A phenylalanine on one of the target's helices, flanked by acidic side chains, is the landmark of this binding site. The target is an archaeal cyclodeaminase/cyclohydrolase domain-containing protein, and the binder is an antibody Fv. All structures here are modelled, and each effect on binding is a computed judgement, not a measurement.

Target: MGVEPSMNEGYSDVLDSIASSSPTPGGGSVAALTLAHAHSLAMMVARLTEGRERWKDGHDAAASTLASSVDGLRSALLLAERDAEAFDGVMLAFRMPRGSPTEVEERKQSIYSATLEAANTPLKTAKEAVTLLCSLTELARYGNSNALTDLAAAAELANSAAYIAGLNVRINTDSIESDEIDEIDFQIESLITQSTGAIEDIRGIISGRLGW

Starting Fv: VH: EVQLQESGPSLVKPSQTLSLTCSVTGDSSTAGGLSWIRKFPGNKLEYMGYIALDGRALYHPSLKSRISITRDTSKNQHYLQLSSVTTEDTATYYCANINQDYWGEGTLVTVSA VL: DIVLTQSPATLSVTPGDSVSLSCRASQSVQIFLHWYQQKSHESPRLLIKYAKLHESGIPSRFSGSGSGTDFTLSINSVETEDFGMYFCQQTYEFPWTFGGGTKLEIK

The two are predicted to dock like this:
């Protein structure tokens, strides 16, 4: 006799961790976990589309979504872990000794490298969120109409993940100045603009199909 | 709808500074930041740089020592300056909101003695 | 910089023909690849964004495919208004770069 796990098993532990007084996991990790939820819903809609001959016009969009979101879900979970690790890396760098000129320079370079990584992690979350939104645009057009609200949820979560990731990029890039930082800021501004356009398109498609 | 229009001199001598203005008209509340792109003879396009709504500019690394992109929000104008030009800077220069696919008509600038 | 190589440099076709234009990236740009059309005396016009999504108002005879490093713009049954230059652009990493273009011309 097998014991089926509770839907809340393990998930409550993650929520408790987020709710704790520990600084990690924080908003950047939550952005990545939000993206993971979006991938799960996207795959659900894709499977409900692929499994029906009625929705054959959506089969290509569904196959494309499944092909990318299986890896995308795994990547999002890794990005949640990487975000917490990047924060810890910044804290460790700030704790480095500074009793000599050599130590001061090593600490300075370590803080820069750690902060750059802490900005690059949410940047990747935002890129992957936009990638998912592009996939969802086609699935919204041709996918199973009985799953459109689940698709809408996936799209809203992906857009939210991009926005939250953007805040976490900016908090890190504001703390240092360099050409690399300016490039990251440019990319995230562009990604947020792209995400906003994509969610507006998806909302319009879904509203049209549902008659709302 | 946003409309973009480039203006400035069509002929610049080598070693001088190329200066162009992009005028923005229409519903600027939907405009994003502004890009400068140039098209060389032979149809090669180069993304030159970008200015965000908050005024921060980002430049192509090969141009960084010579380029300045600025704006005047009260006039809805953006400016491109490219110093120390050579004949290799001869191109049609565009301003654009590339994220929303708004492009100016372009202006040909010839660098010649 | 990510280099985008477009081929062929020129396509000479008769209206009604179907054609494919290639864009190859020097490293993965995932789906962050866009296609522009530029006709004589006009500004560039976005046709396809994110490898395969139509911009508003673009005829269905245009389609995009690919991801990663290899991308294709297809035009099913070329019309006379389609002649001109076609450019791919990547927005995966800065600096954003364009391909060298493919000229589509009447045979």
């Amino acid at each position: 006799m097998g014991v089926e796990p509770s839907m809340n098993e393990g998930y409550s532990d993650v929520l408790d961790s987020i709710a704790s007084s520990s600084p990690t996991p924080g908003g950047g990790s939550v952005a990545a976990l939000t993206l993971a939820h979006a991938h799960s819903l996207a795959m659900m809609v894709a499977r409900l589309t692929e499994g029906r001959e009625r929705w054959k016009d959506g089969h290509d969009a569904a196959a494309s979504t499944l092909a990318s979101s299986v890896d995308g879900l795994r990547s999002a979970l890794l990005l949640a872990e990487r975000d917490a690790e990047a924060f810890d890396g910044v804290m460790l760098a700030f704790r480095m000794p500074r009793g000599s000129p050599t130590e001061v320079e090593e600490r300075k370079q370590s803080i820069y490298s750690a902060t750059l990584e802490a900005a690059n992690t949410p940047l990747k979350t935002a890129k992957e969120a936009v990638t998912l939104l592009c996939s969802l645009t086609e699935l919204a057009r041709y996918g199973n109409s009985n799953a459109l609200t689940d698709l809408a949820a996936a799209a809203e979560l992906a857009n939210s993940a991009a926005y939250i990731a953007g805040l976490n990029v900016r908090i890190n890039t504001d703390s240092i100045e360099s050409d690399e930082i300016d490039e990251i800021d440019f990319q995230i501004e562009s990604l947020i603009t792209q995400s906003t356009g994509a969610i507006e398109d998806i909302r319009g498609i879904i509203s049209g199909r549902l008659g709302w | 709808e946003v409309q973009l229009q480039e203006s400035g001199p069509s002929l610049v001598k080598p070693s001088q500074t190329l200066s162009l203005t992009c005028s923005v008209t229409g519903d600027s509340s939907t405009a994003g930041g502004l890009s400068w792109i140039r098209k060389f003879p032979g149809n090669k396009l180069e993304y030159m740089g970008y200015i965000a709504l908050d005024g921060r500019a980002l430049y192509h690394p090969s141009l960084k020592s010579r380029i300045s992109i600025t704006r005047d929000t009260s006039k809805n104008q953006h400016y491109l300056q490219l110093s120390s030009v050579t004949t290799e800077d001869t191109a049609t220069y565009y301003c654009a909101n590339i994220n929303q696919d708004y492009w100016g008509e372009g202006t040909l600038v010839t660098v010649s003695a | 910089d990510i280099v985008l190589t477009q081929s062929p440099a020129t396509l000479s076709v008769t209206p009604g023909d179907s054609v494919s234009l290639s864009c190859r990236a020097s490293q993965s740009v995932q789906i962050f690849l866009h296609w522009y059309q530029q006709k004589s005396h006009e500004s560039p016009r976005l046709l396809i964004k994110y490898a395969k999504l139509h911009e508003s108002g673009i005829p269905s005879r245009f389609s995009g495919s690919g991801s990663g490093t290899d991308f294709t713009l297809s035009i099913n049954s070329v019309e006379t208004e389609d002649f001109g230059m076609y450019f791919c652009q990547q927005t995966y990493e800065f600096p954003w770069t364009f391909g060298g273009g493919t000229k589509l011309e009447i045979k």

Numbering runs sequentially along each chain, not by an antibody scheme. Binder residues are marked heavy or light; all others, including that landmark, Phe186, are the target's. Each mutant is built on the incumbent, the best design so far, and compared with it.

## Mutant 1

Heavy Tyr50 to Ile (CDR-H2) with light Phe94 to Tyr (CDR-L3) gives a binder predicted to be equivalent to the starting design. Heavy Ile50 still touches Phe186 but loses the tyrosine's packing and hydrogen bond with Glu189. Light Tyr94 keeps Glu183 and leaves Phe186. Heavy Asn99 gains contact with Ser190, but the contacts hardly explain the tie. The starting design stays.

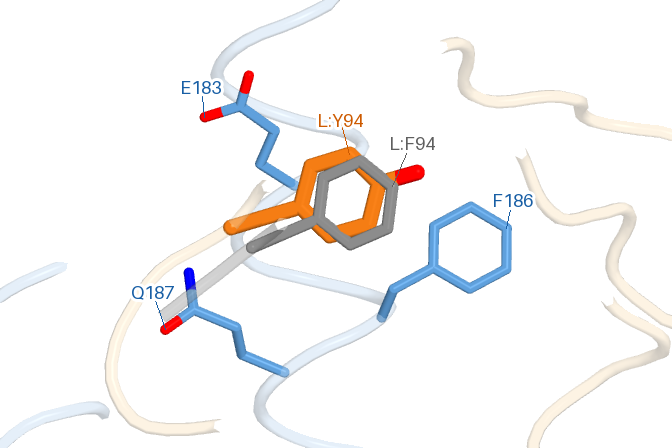
Light Phe94 to Tyr near Glu183, Phe186 and Gln187, with the old side chain gray, the new one orange and target residues blue. Dashes in these pictures mark polar contacts in a single prediction; a bond that most other predictions lack is treated as absent in the text.

## Mutant 2

If light Thr91 is changed to Ser in CDR-L3, the Fv is expected to bind better. Neither residue touches the target steadily, so the contacts do not explain why removing a methyl group helps. This mutant becomes the incumbent.

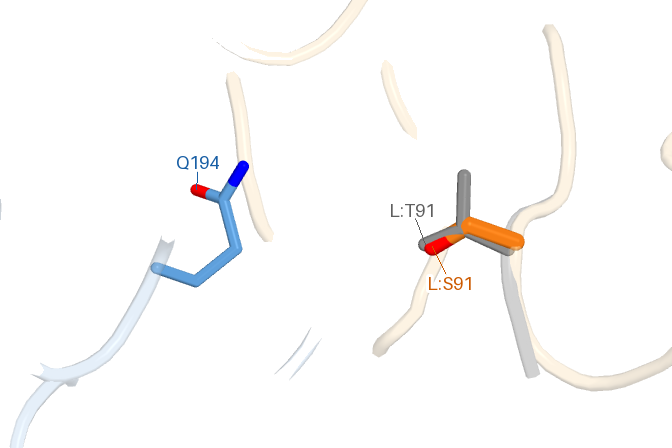
Light Thr91 to Ser, shown with Gln194.

## Mutant 3

Predicted affinity after light Phe32 to Met, in CDR-L1, stands far below the incumbent's. Methionine keeps Lys127 and Leu191 and adds Val130. However, light Tyr50 leaves Val130, heavy Asp54 loses its salt bridge to Arg170, and heavy Asn99 loses its backbone hydrogen bond to Gln194. A rigid ring may support the interface better than a flexible chain.

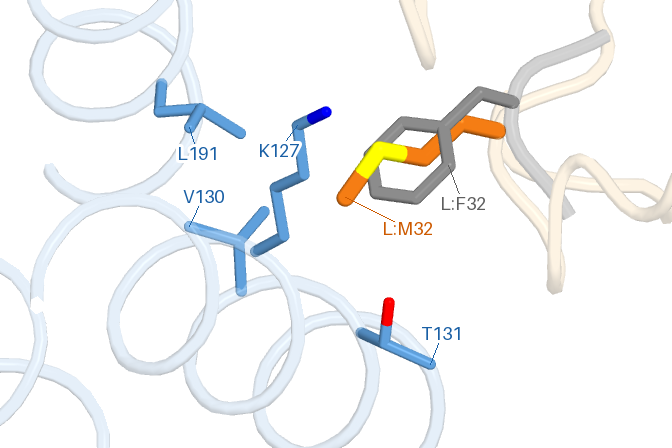
Light Phe32 to Met among Lys127, Val130, Thr131 and Leu191.

## Mutant 4

Carrying heavy Asn99 to Asp (CDR-H3) and light Leu53 to Phe (CDR-L2), this mutant is computed to bind far less strongly. Heavy Asp99 keeps the hydrogen bonds to Ser190 and Gln194 but brings negative charge to an already acidic helix. Light Phe53 keeps Cys134 and trades Glu138 for Ser135. The Arg170 salt bridge also disappears. Either mutation could be responsible.

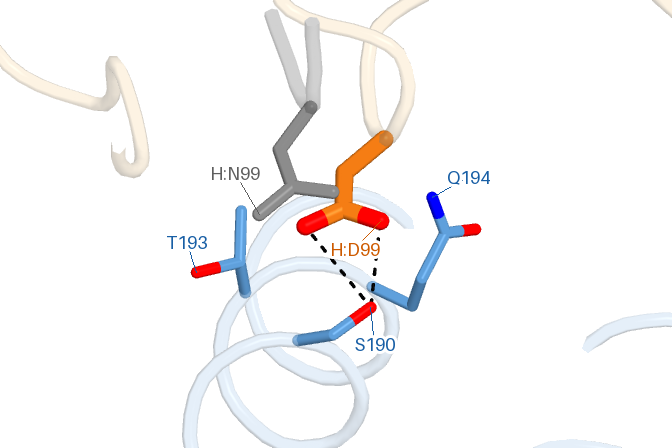
Heavy Asn99 to Asp beside Ser190, Thr193 and Gln194.

## Mutant 5

Against the incumbent, heavy Asn99 to Arg likely loses on predicted binding. Arginine keeps Ser190, reaches Phe186 and forms a salt bridge with Glu189, but the backbone bond to Gln194 and the bridge from heavy Asp54 to Arg170 both go. A compact, neutral side chain seems to fit better here.

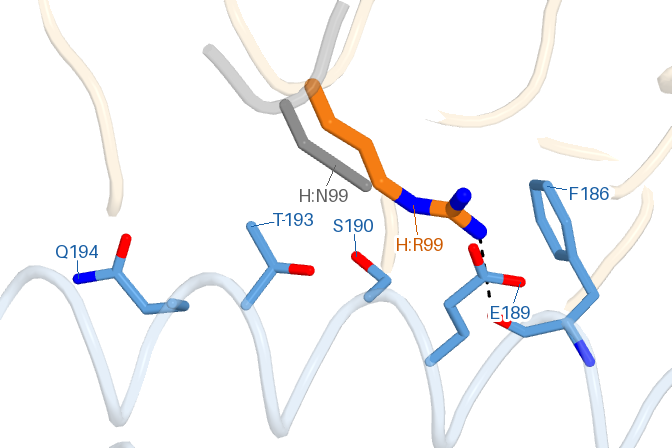
Heavy Asn99 to Arg with Phe186, Glu189, Ser190 and Gln194.

## Mutant 6

For heavy Ala52 to Met in CDR-H2, the computed verdict is an improved binder. Alanine only grazes Glu189, whereas methionine lies against Asp185, Phe186 and Glu189. Neighbouring heavy Leu53 gains packing and a backbone hydrogen bond with Glu189. Filling this space plausibly outweighs the contacts lost between heavy Tyr47 and Phe186 and between heavy Asn99 and Gln194. The mutation is carried forward.

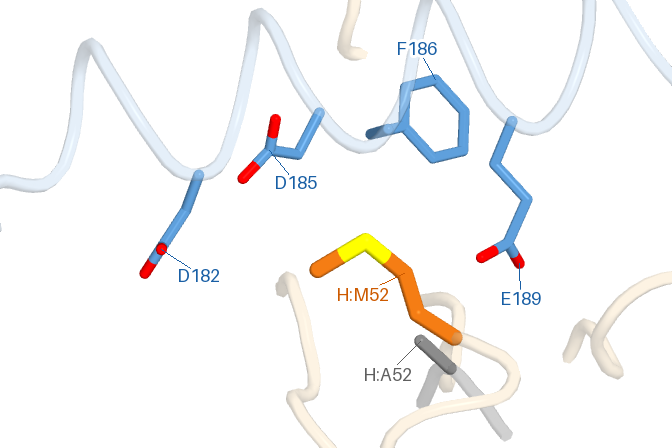
Heavy Ala52 to Met beside Asp185, Phe186 and Glu189.

## Mutant 7

With light Ser91 changed to Tyr, the Fv should bind about equally well, by prediction. The ring rests on Gln194, which serine only brushes. Heavy Ile98 gains Glu189, Ser190 and Thr193, while heavy Asn99 loses Thr193 and its hydrogen bond to Ser190. These shifts may cancel, and serine stays.

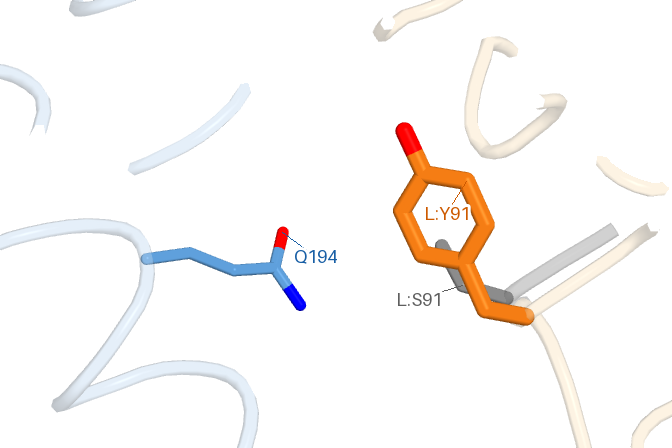
Light Ser91 to Tyr next to Gln194.

## Mutant 8

Modelled affinity after heavy Leu53 to Tyr stands level with the incumbent's. Packing on Glu189 is lost, but the hydrogen bond to it survives, as it comes from the backbone. Leucine is retained.

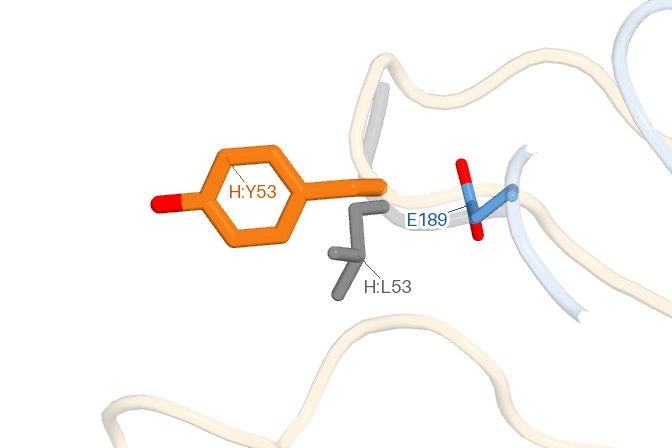
Heavy Leu53 to Tyr next to Glu189.

## Mutant 9

The heavy Leu53 to Arg mutant is predicted to bind about as strongly as the incumbent. Arginine keeps both the packing and the backbone bond with Glu189, without forming a salt bridge. Side-chain identity appears to matter little here, and leucine stays.

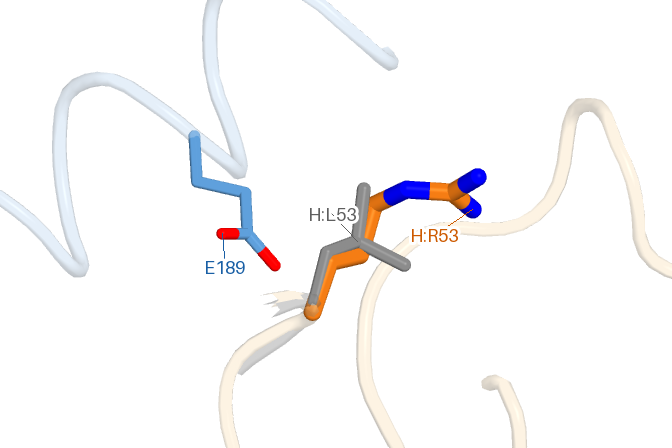
Heavy Leu53 to Arg next to Glu189.

## Mutant 10

Light Lys52 to His, in CDR-L2, likely ties on computed binding. A glancing contact with Ser64 gives way to equally faint ones with Cys134 and Glu138, suggesting a peripheral position. The incumbent is unchanged.

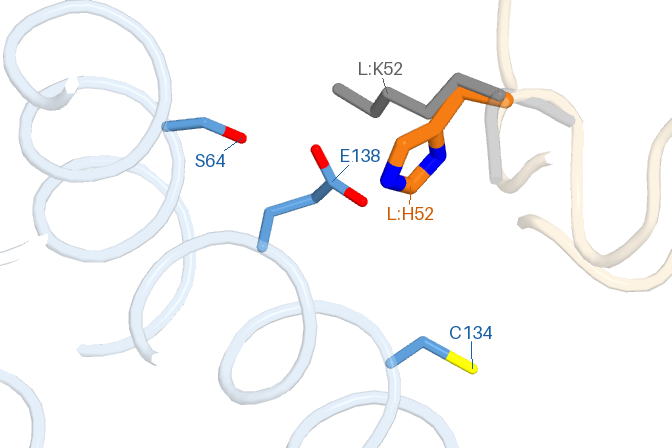
Light Lys52 to His with Ser64, Cys134 and Glu138.

## Mutant 11

Light Tyr50 to Arg, also in CDR-L2, yields a binder predicted to be impaired. Arginine preserves the Cys134 contact and the hydrogen bond to Gln194 but no longer packs against that glutamine. The ring's flat surface probably contributes something the hydrogen bond alone cannot.

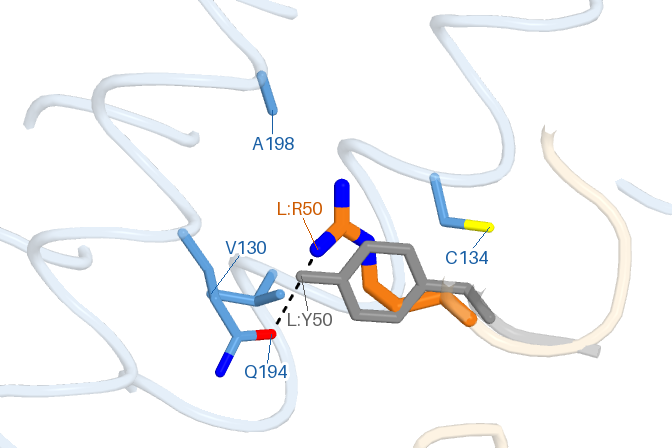
Light Tyr50 to Arg among Val130, Cys134 and Gln194.

## Mutant 12

If heavy Tyr50 becomes Asn and light Phe32 becomes Leu, the Fv is expected to bind worse. Heavy Asn50 keeps Phe186 but loses Glu189. Light Leu32 loses steady contact with Lys127, Val130 and Leu191, and light Ile31 leaves Cys134. The earlier methionine result makes the light chain mutation suspect, but this pair cannot isolate it.

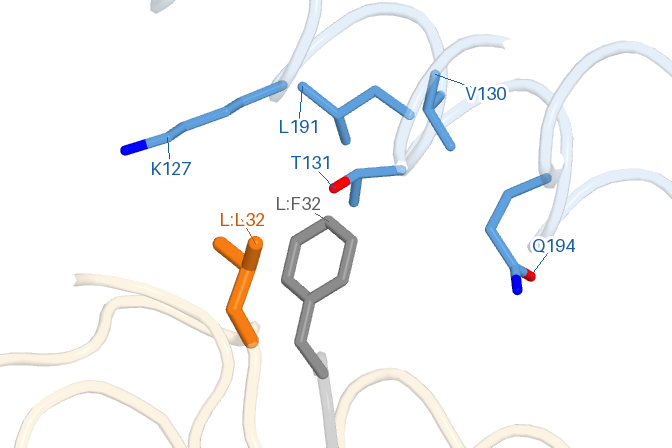
Light Phe32 to Leu with Lys127, Val130 and Leu191.

## Mutant 13

After light Tyr92 to Asp and light Trp96 to Tyr, both in CDR-L3, predicted affinity stands above the incumbent's. Light Asp92 keeps the backbone bond to Lys127, drops the one to Gln187, and replaces packing on the lysine with a salt bridge. Light Tyr96 stays on Phe186 and now hydrogen-bonds to Ser190, which tryptophan only packed against. Either polar pairing could explain the gain, and both mutations are kept.

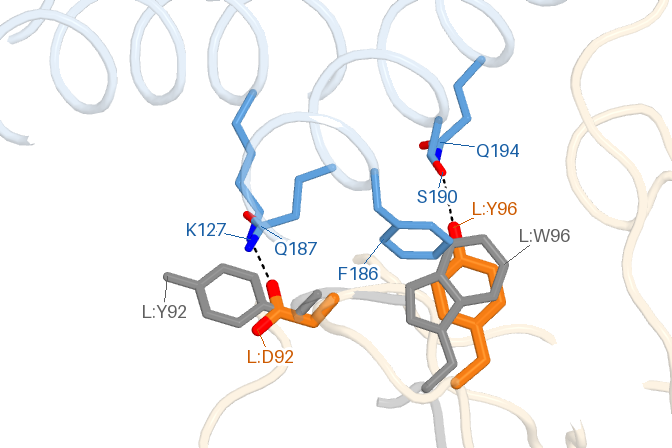
Light Tyr92 to Asp and light Trp96 to Tyr with Lys127, Phe186, Gln187 and Ser190.

## Mutant 14

With heavy Ile98 to Met and heavy Gln100 to Phe in CDR-H3, the mutant is computed to bind about as strongly as the incumbent. Heavy Met98 reaches Phe186, Glu189, Ser190 and Thr193, where isoleucine makes no steady contact. Heavy Phe100 gives up Thr193, and heavy Asn99 loses Ser190 and its packing on Gln194. The loop seems merely to exchange contacts, and neither mutation is kept.

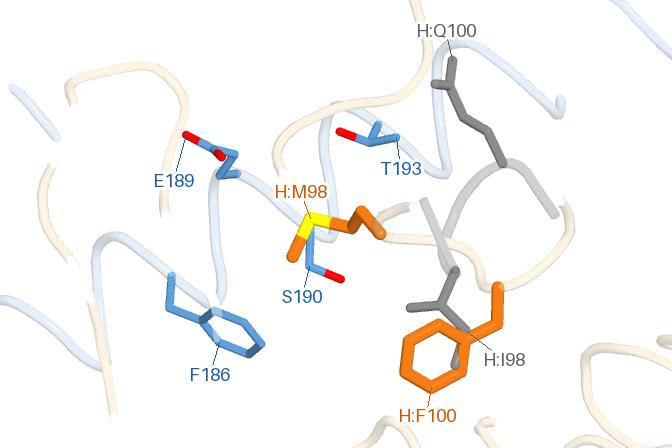
Heavy Ile98 to Met and heavy Gln100 to Phe with Phe186, Glu189, Ser190 and Thr193.

## Mutant 15

Against the incumbent, light Gln30 to Glu in CDR-L1 is a likely tie in the model. Glutamate turns a faint contact with Lys127 into a salt bridge, but light Asp92 loses its backbone bond to that lysine. Another acid may add little once the charge is paired. Glutamine stays.

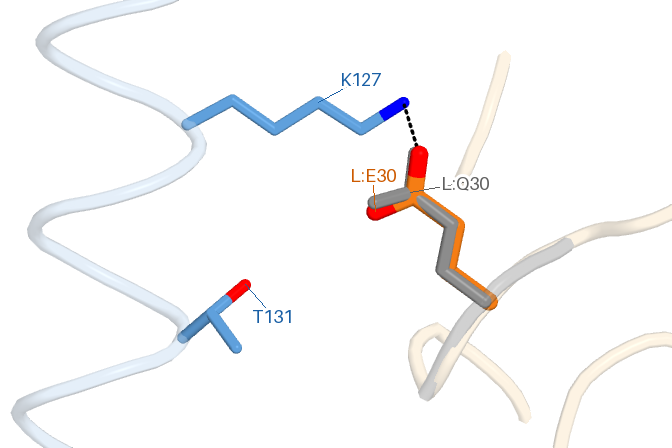
Light Gln30 to Glu near Lys127 and Thr131.

## Mutant 16

Heavy Ile98 to Met alone is predicted to give an equivalent binder. This time methionine, like isoleucine, makes no steady contact, so its earlier reach apparently depends on the accompanying mutation. Heavy Tyr50 and heavy Asn99 lose some packing, and the incumbent stands.

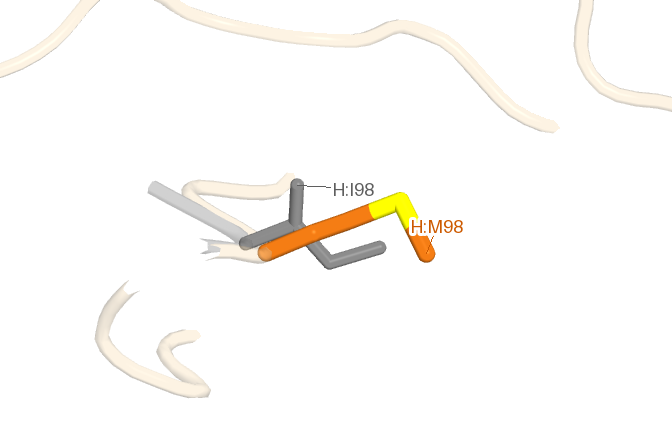
Heavy Ile98 to Met, with no target residue close enough to be drawn.

## Mutant 17

If heavy Met52 becomes His and light Gln30 becomes Asp, binding is expected to worsen. Histidine keeps Asp185 and Phe186 but loses Glu189, as does heavy Leu53, while heavy Tyr50 stops packing there. Light Asp30 loses the faint Lys127 contact. A looser hold on Glu189 is a plausible cause, though the mutations are not separated.

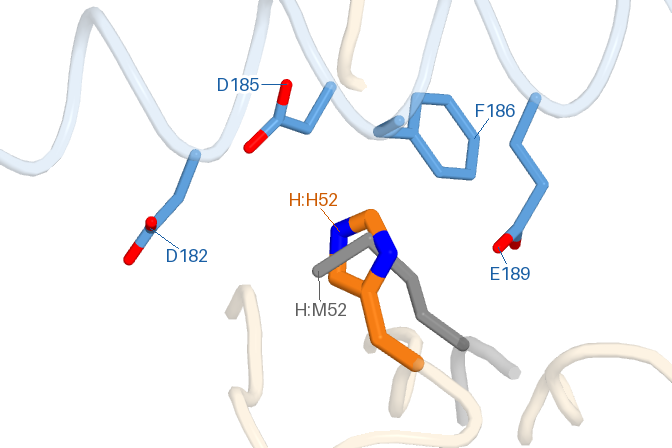
Heavy Met52 to His with Asp185, Phe186 and Glu189.

## The resulting design

Mutant 13 is the best overall, with a confidently modelled interface and far better predicted binding than the start. It carries heavy Ala52 to Met, light Thr91 to Ser, light Tyr92 to Asp and light Trp96 to Tyr.

Final Fv: VH: EVQLQESGPSLVKPSQTLSLTCSVTGDSSTAGGLSWIRKFPGNKLEYMGYIMLDGRALYHPSLKSRISITRDTSKNQHYLQLSSVTTEDTATYYCANINQDYWGEGTLVTVSA VL: DIVLTQSPATLSVTPGDSVSLSCRASQSVQIFLHWYQQKSHESPRLLIKYAKLHESGIPSRFSGSGSGTDFTLSINSVETEDFGMYFCQQSDEFPYTFGGGTKLEIK

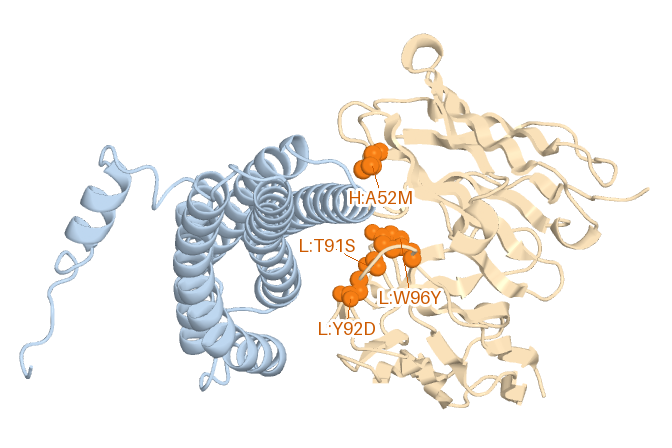
The final complex, with the target pale blue, the binder pale orange and side chains that differ from the start as orange spheres.

## What this target wants

The predictions favor surrounding Phe186 with hydrophobic and aromatic side chains: heavy Tyr50, heavy Met52, heavy Leu58, light Phe94 and light Tyr96. Of these, only the methionine shows a gain in isolation. They also favor rings at light Phe32, against Lys127, Val130 and Leu191, and at light Tyr50, against Cys134 and Gln194. Compact, neutral heavy Asn99 suits Ser190 and Gln194. Serine is preferred to threonine at light 91, for reasons the contacts leave open.

Around this core, the best model pairs light Asp92 with Lys127, heavy Asp54 with Arg170, heavy Arg56 with Asp182 and Asp185, heavy Lys64 with Asp179, and light Lys49 with Asp201. Heavy 53, heavy 98 and light 52 tolerate the substitutions tried.

The predictions argue against flexible replacements for the rings at light 32 and light 50, against arginine at heavy 99 and, less certainly, against aspartate there. They give no reason to pursue a new salt bridge or extra packing that displaces contacts already in place.